The target was a thioesterase from Gammaproteobacteria.

Target sequence: MDSLGHVNNARYFTFSETARLAYRDAHFSGVELPPNQDLILARTGCDFIQQLKYPDDLDLGCRVMKLGRSSIVFDVAMFRTNSDQLVAVSEAITVWFDYGAQATVPVPDALRDALTAFEPDLGQAS

Starting nanobody, numbered sequentially along the chain: DVQLVESGGGLVQPGGSLRLSCAASESIASFWLVAWYRQGPGEQRELVAVIFSSGKTSYADSVKGRFTISRDNAKNMVYLLMSNLRPEDTAVYYCNRGVFGPWGQGTQVTVSS

Computed backbone of the complex, before any changes:
């Protein structure tokens, strides 16, 4: 919390990460994936429509917005709990990464298929 | 590779109204959200309105009650109706489906007597 009682902006990036990890747990865990491969964050940003003045509970929505050859772009919307009041939208560009080889690799076909079946926006990436 | 093209800006007097349009190169029916941003002279781009695929809308406090975001899936358009305009609303307005680019050229709104 800053000196004016507002939630520190760095905390919003933590909320965005929490949402992405929840998405991953929900939608990647049923997909057989190569060992040592997972997401790595390449870029993230957050736009505020309102500032929180006090610590508050947030409801988080998360979607995969875009699938590239090796990239997965997440969008996160953050709402005040018990209200329809949007506080922020964040976006994260992640890349599929082989931690054993220490290299970017293509999104596995199994994961691409699972995400495309779940997210209607992804059928437009051509 | 989705392009969003803004139009409808112009010069208006304080208290006037203007409707901005956002035309998409692909169907907007499946977009989770579309947002209007604005950037005033010497300022950073700021988020002013969001509409979700559910129809839910949200507004920055500075425009709440004066601006209305809407979507028309049949015409593949998102609109921003701006009423009771103030000099402080002068900016280039952009629509986008996320936080990062690509950004279009935007449409200039100038509120001046």
């Amino acid at each position: 919390m800053d000196s004016l009682g507002h939630v520190n902006n760095a905390r919003y990036f933590t909320f965005s990460e929490t949402a992405r990890l929840a998405y991953r747990d929900a939608h990647f865990s049923g997909v057989e994936l190569p060992p040592n491969q997972d997401l790595i964050l390449a870029r993230t940003g957050c736009d505020f429509i309102q500032q929180l003045k006090y610590p508050d509970d947030l409801d988080l929505g998360c979607r995969v917005m875009k699938l590239g050859r090796s990239s997965i772009v997440f969008d996160v919307a953050m709402f005040r709990t018990n209200s329809d009041q949007l506080v922020a939208v964040s976006e994260a560009i992640t890349v599929w990464f082989d931690y054993g080889a220490q290299a970017t690799v293509p999104v596995p076909d199994a994961l691409r298929d699972a995400l495309t079946a779940f997210e209607p926006d992804l059928g437009q990436a051509s | 590779d989705v392009q969003l093209v803004e139009s409808g800006g112009g010069l208006v007097q304080p208290g006037g109204s203007l409707r901005l349009s956002c035309a998409a190169s692909e169907s907007i029916a499946s977009f989770w959200l579309v947002a209007w941003y604005r950037q005033g002279p010497g300022e950073q781009r700021e988020l002013v309105a969001v509409i979700f695929s559910s129809g839910k809308t949200s507004y920055a406090d500075s425009v709440k009650g004066r601006f209305t975001i809407s979507r028309d899936n049949a015409k593949n358009m998102v609109y921003l109706l701006m009423s009771n305009l103030r000099p402080e609303d002068t900016a280039v307005y952009y629509c986008n489906r996320g936080v990062f680019g690509p950004w279009g050229q935007g449409t200039q709104v100038t509120v001046s007597s």

All structures and outcomes described here were computed, and none was confirmed by experiment.

Swapped into the starting nanobody, which served as the first parent, isoleucine in place of Lys56 impaired predicted binding. In CDR2, the lysine had rested against the target's Phe79 and Asp84, forming a salt bridge with Asp84 and a hydrogen bond to its backbone. Isoleucine merely touched Asp84, and the binder's Trp32 also lost contact with target Val76. A hydrocarbon side chain cannot pair with a carboxylate, which probably accounted for the loss.

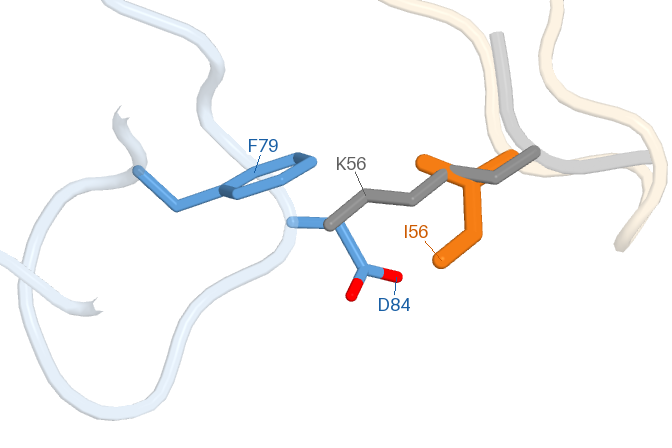
Isoleucine (orange) in place of Lys56 (gray), with target residues Phe79 and Asp84 (blue). Dashes in these pictures mark polar contacts in a single prediction; a bond that most other predictions lack is treated as absent in the text.

The thing to know about serine in place of Gly98 is that it left the predicted interaction about the same. This CDR3 glycine had only grazed the target's Glu91, whereas serine formed a hydrogen bond with it. However, the binder's Phe100 lost its backbone hydrogen bond to the same glutamate, and its Val99 lost contact with target Ser90. The gain and losses may have cancelled, and the parent kept its glycine.

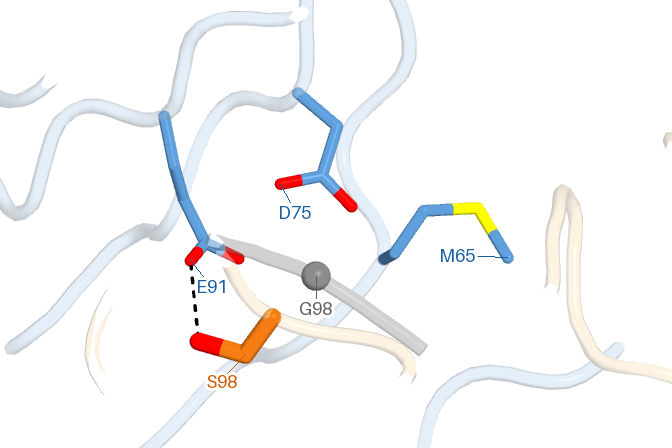
Serine in place of Gly98, with target Met65, Asp75 and Glu91.

With serine in place of Phe100, the candidate ranked far below the parent in predicted binding. The CDR3 phenylalanine had lain across the target's strand residues Arg43, Thr44, Gly45, Glu91 and Ile93. Serine offered only a hydrogen bond to Glu91, while the binder's Val99 lost its contact with Gly45 and its backbone bond to Glu91. A small polar group was apparently no substitute for a side chain that covered this surface.

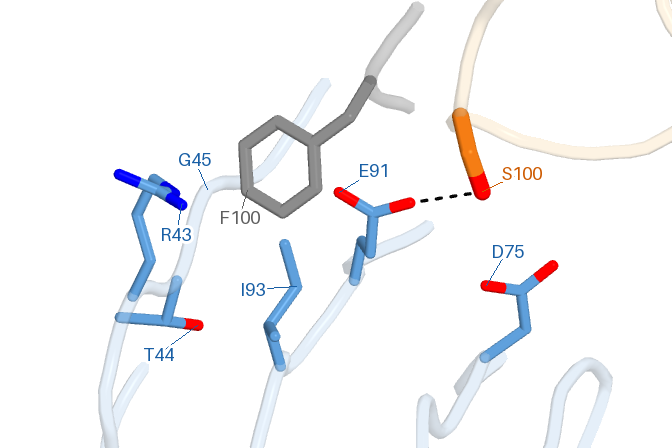
Serine in place of Phe100, with target Arg43, Thr44, Gly45, Glu91 and Ile93.

Here is what isoleucine in place of Ser30 did to the binder: it sharply lowered predicted affinity. The serine, in CDR1, had made glancing contact with Asp121 and Gln124 on a target helix. Isoleucine settled against Gln124 alone. A branched hydrophobic group may have suited these polar neighbours poorly, although so modest a shift in contacts did not explain the size of the drop.

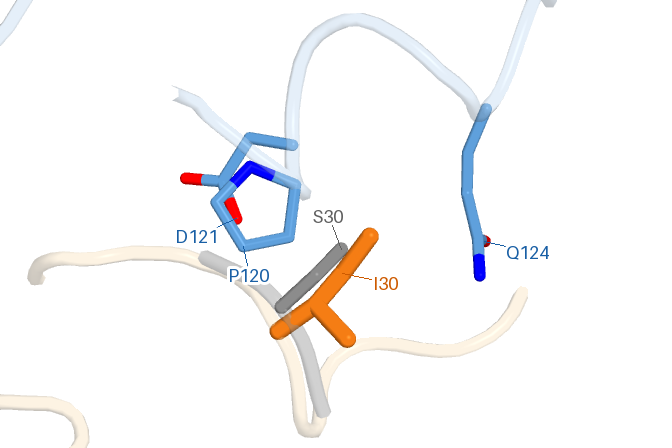
Isoleucine in place of Ser30, with target Pro120, Asp121 and Gln124.

The candidate with tyrosine in place of Glu26 was a much weaker predicted hit than the parent. This CDR1 glutamate had scarcely reached the target's Gln124, and tyrosine found no consistent partner on the target. The contacts left the result unexplained. Removing a charge or disturbing the loop's shape could have mattered even at the edge of the interface.

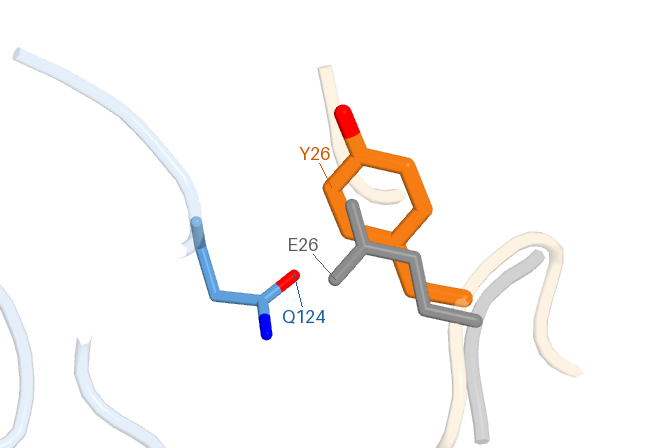
Tyrosine in place of Glu26, with target Gln124.

Introduced into the parent, phenylalanine in place of Trp32 severely impaired modelled binding. The CDR1 tryptophan had spread over the target's Gly61, Arg63, Asp75, Val76 and Ala77, all in strands. With phenylalanine, the nanobody could not be placed reliably on the target. Small residues such as glycine and alanine leave room on a sheet for a broad ring, and the smaller phenyl group probably could not fill the space that the indole had occupied.

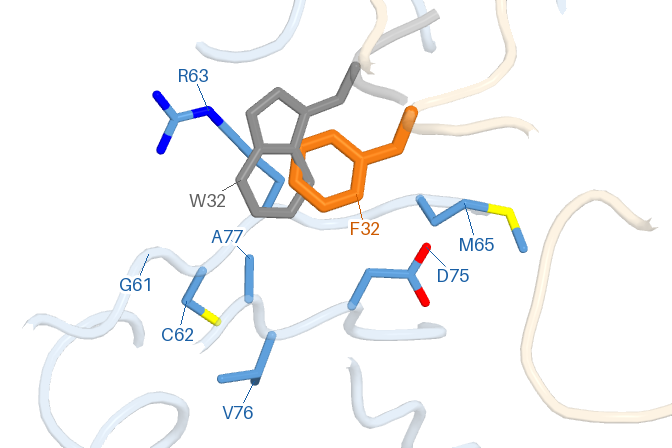
Phenylalanine in place of Trp32, with target Gly61, Arg63, Asp75, Val76 and Ala77.

The point about leucine in place of Phe100 is that it strengthened the predicted interaction. Leucine retained the contacts with target Arg43, Thr44, Glu91 and Ile93, along with the backbone hydrogen bond to Glu91. It gave up Gly45, and the binder's Val99 no longer touched target Asp47, so added contacts were not the explanation. Given the earlier serine result, the site seemed to need hydrophobic bulk, with leucine perhaps fitting more comfortably than a rigid ring. This candidate became the parent.

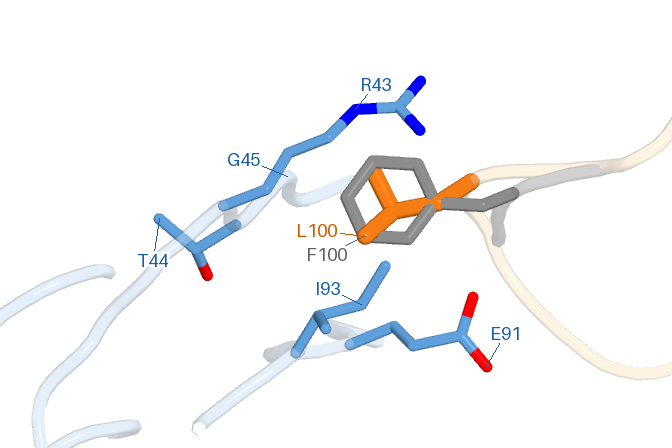
Leucine in place of Phe100, with target Arg43, Thr44, Gly45, Glu91 and Ile93.

With tyrosine in place of Val50, the binder was expected to rank far below its new parent. The CDR2 valine had made a compact hydrophobic contact with Leu86 in a target loop. The tyrosine candidate yielded no dependable model of the complex, so its contacts could not be read. The much larger side chain may have crowded a spot where valine already fitted.

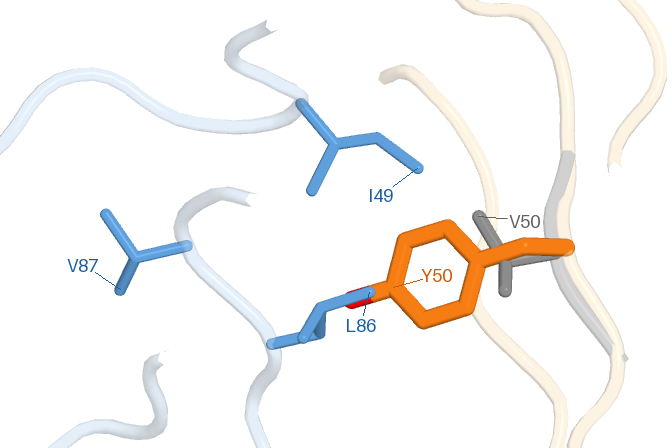
Tyrosine in place of Val50, overlaid on the parent's pose, with target Ile49, Leu86 and Val87.

What tyrosine in place of Phe52 did was lower computed affinity greatly. In the parent, this CDR2 ring had nestled among the target's Ala77, Phe79 and Leu86. After the change, the binding arrangement was uncertain. Tyrosine adds only a hydroxyl, but burying that group among nonpolar residues means stripping away its water without supplying a new partner, a plausible cost here.

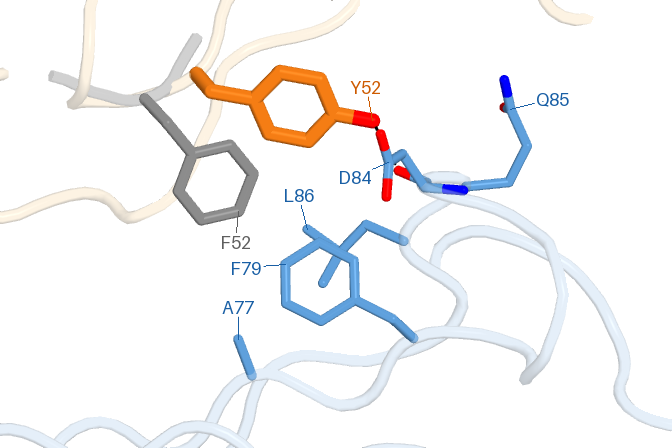
Tyrosine in place of Phe52, with target Ala77, Phe79, Asp84 and Leu86.

The binder carrying aspartate in place of Trp32 came out as a far weaker predicted hit than the parent. The tryptophan had covered its original patch and, in this parent, target Met65 as well. Aspartate left no trustworthy pose. It removed the broad ring and would have brought a negative charge near target Asp75. Since phenylalanine had also fared badly, loss of the indole seemed the common cause.

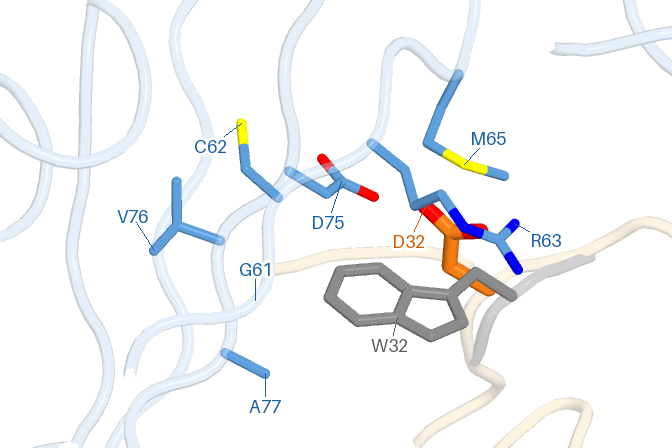
Aspartate in place of Trp32, overlaid on the parent's pose, with target Gly61, Arg63, Met65, Asp75 and Ala77.

Swapped into the parent, arginine in place of Ser30 greatly impaired predicted binding. The serine had been sitting against target Asp121, so a salt bridge was conceivable, but the arginine candidate had no reliable placement in which to see one. Together with the isoleucine result, this suggested that the position needed a small side chain, whatever the appeal of a complementary charge.

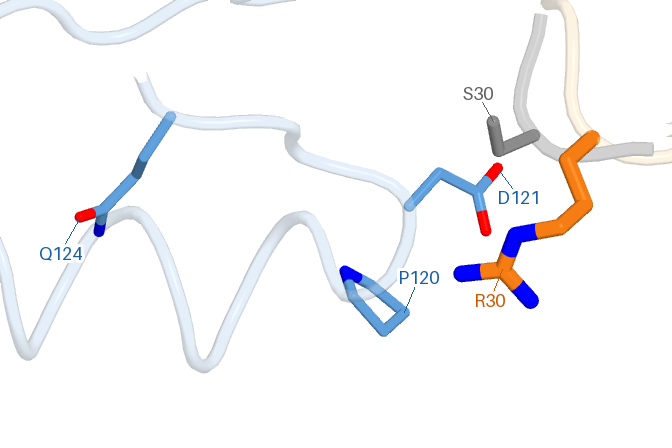
Arginine in place of Ser30, with target Pro120, Asp121 and Gln124.

The thing to know about lysine in place of Gly98 is that it weakened the modelled interaction by a wide margin. Glycine had lightly brushed the target's Asp75 and Glu91. Lysine lay against Glu91 but also brought its positive charge close to the target's Lys66. Repulsion and extra bulk could explain why it was costly where the small, neutral serine had been tolerated.

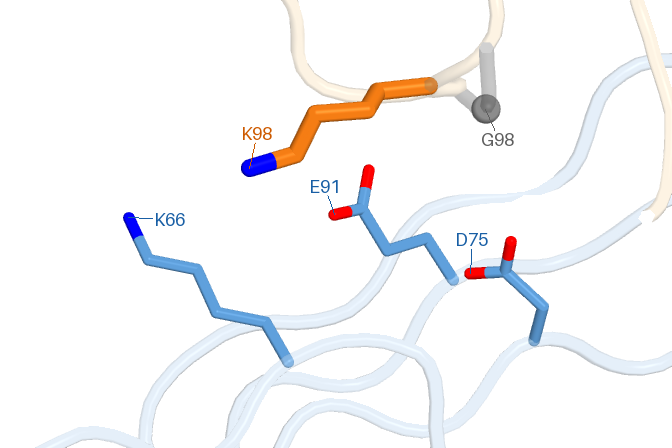
Lysine in place of Gly98, with target Lys66, Asp75 and Glu91.

With tyrosine in place of Leu100, the candidate fell far below the parent as a predicted binder. Tyrosine touched target Arg43, Thr44, Gly45 and Glu91 and formed hydrogen bonds to the backbone of Thr44 and Gly45. Yet it lost leucine's contact with Ile93, and neither it nor the binder's Val99 kept a backbone bond to Glu91. Elsewhere, Val99 regained target Asp47, while the binder's Lys56 lost its bond to the backbone of target Asp84. The new hydrogen bonds apparently came at the expense of more valuable ones holding CDR3 in place.

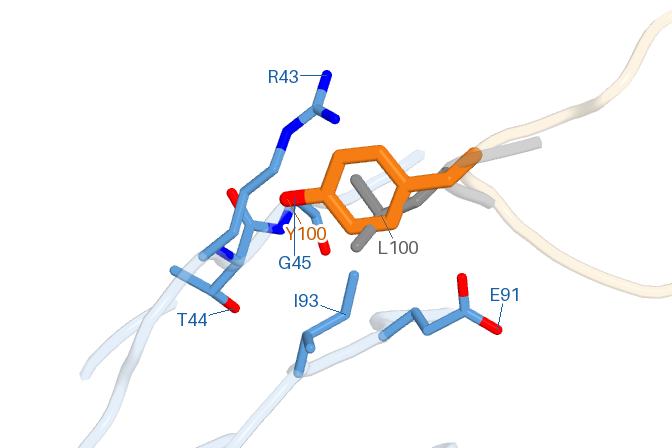
Tyrosine in place of Leu100, with target Arg43, Thr44, Gly45, Glu91 and Ile93.

Here is what asparagine in place of Gly101 did: it lowered expected affinity. Both residues made only marginal contact from CDR3 to target Glu91, and the differences lay elsewhere. The binder's Ser58 gained a hydrogen bond to the backbone of target Asp84 as its Lys56 lost one. Contact with target Asp47 was gained by the binder's Val99 and lost by its Leu47, and its Ser30 drew away from target Asp121. Glycine permits unusual backbone angles, so replacing it may have shifted how the nanobody sat.

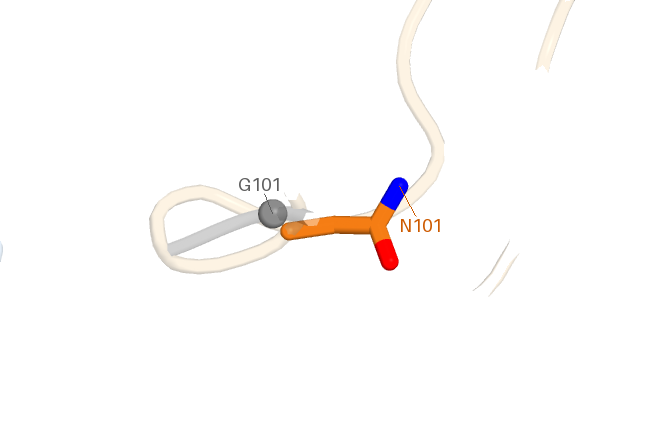
Asparagine in place of the binder's Gly101.

The candidate with tyrosine in place of Leu33 was a stronger predicted hit than the parent. This CDR1 leucine had hardly reached Val89 on a target strand, whereas the tyrosine ring rested against it, with no contacts lost elsewhere. The longer side chain probably closed a gap over a hydrophobic residue. The change was carried forward alongside Leu100 in the new parent.

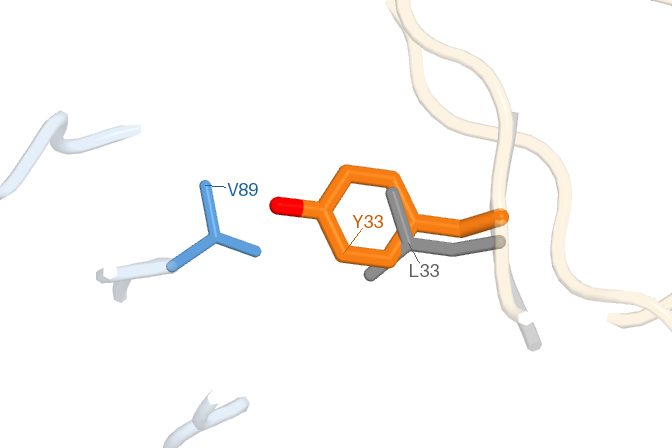
Tyrosine in place of Leu33, with target Val89.

Introduced into that parent, aspartate in place of Leu100 severely impaired computed binding. Aspartate formed a salt bridge with target Arg43 and kept the backbone bond to Glu91, but it sat close to that glutamate's negative charge and gave up leucine's packing against Thr44, Glu91 and Ile93. The binder's Val99 also lost its backbone bond to Glu91, and its Ser30 lost contact with target Asp121. The salt bridge seemingly could not repay the repulsion and the lost hydrophobic cover.

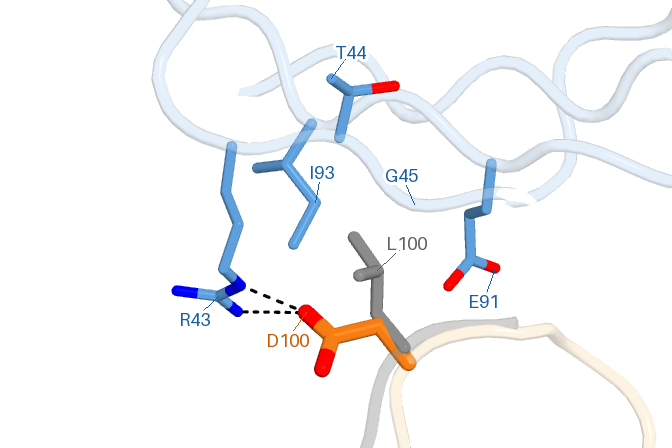
Aspartate in place of Leu100, with target Arg43, Thr44, Glu91 and Ile93.

The point about asparagine in place of Ser58 is that it left the predicted interaction essentially unchanged. Like serine, asparagine at this CDR2 position lay against target Leu86, and it added a hydrogen bond to the backbone of target Asp84. Meanwhile, the binder's Lys56 lost contact with target Phe79. A new hydrogen bond often just replaces one to water, and any benefit here may have been offset. The parent kept its serine.

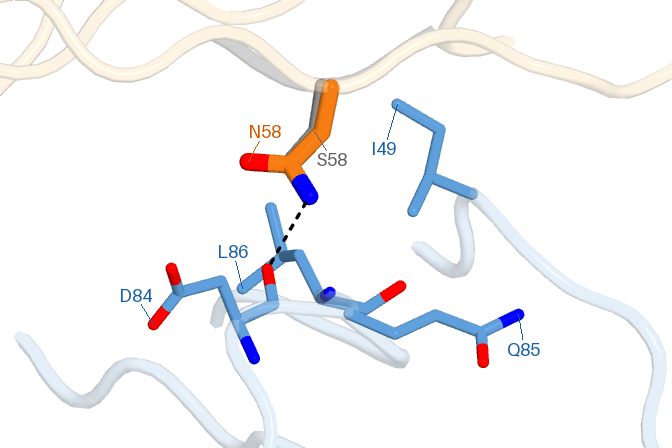
Asparagine in place of Ser58, with target Ile49, Asp84, Gln85 and Leu86.

The best design overall combined tyrosine in place of Leu33 with leucine in place of Phe100. It was predicted to bind better than the starting nanobody, and its interface was modelled with confidence.

Final sequence: DVQLVESGGGLVQPGGSLRLSCAASESIASFWYVAWYRQGPGEQRELVAVIFSSGKTSYADSVKGRFTISRDNAKNMVYLLMSNLRPEDTAVYYCNRGVLGPWGQGTQVTVSS

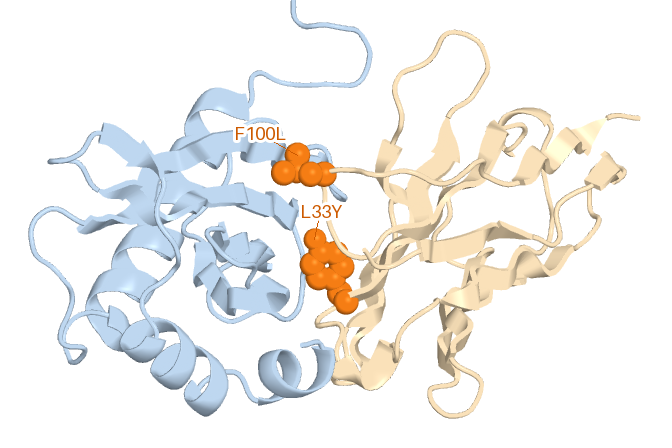
The final complex, with the target in pale blue, the binder in pale orange and the changed side chains, Tyr33 and Leu100, as orange spheres.

The predictions favored a binder that covered this target's strands with closely fitted, largely hydrophobic side chains. In CDR1, that meant tryptophan at position 32 over the patch around target Gly61 and Ala77, and tyrosine at 33 reaching target Val89. In CDR3, it meant Val99 and a medium-sized aliphatic leucine at 100, both keeping their backbone hydrogen bonds to target Glu91.

In CDR2, the preferred residues were a compact valine at 50 and phenylalanine at 52, both against target Leu86. Lysine was favored over isoleucine at 56, beside target Phe79 and Asp84, although its salt bridge was absent from the final model, and position 58 accepted serine or asparagine. The binder's framework residues Tyr37 and Leu47 met target Asp47, and its Tyr59 made a backbone hydrogen bond to target Gln50, but none of these was varied.

The predictions also favored keeping Glu26 and leaving binder positions 30, 98 and 101 small. They argued against shrinking Trp32, enlarging Val50, putting polar groups at 52 or 100, and placing like charges near the target's Lys66 or Glu91. Candidates that gained a hydrogen bond or salt bridge while giving up existing contacts showed no improvement in predicted binding.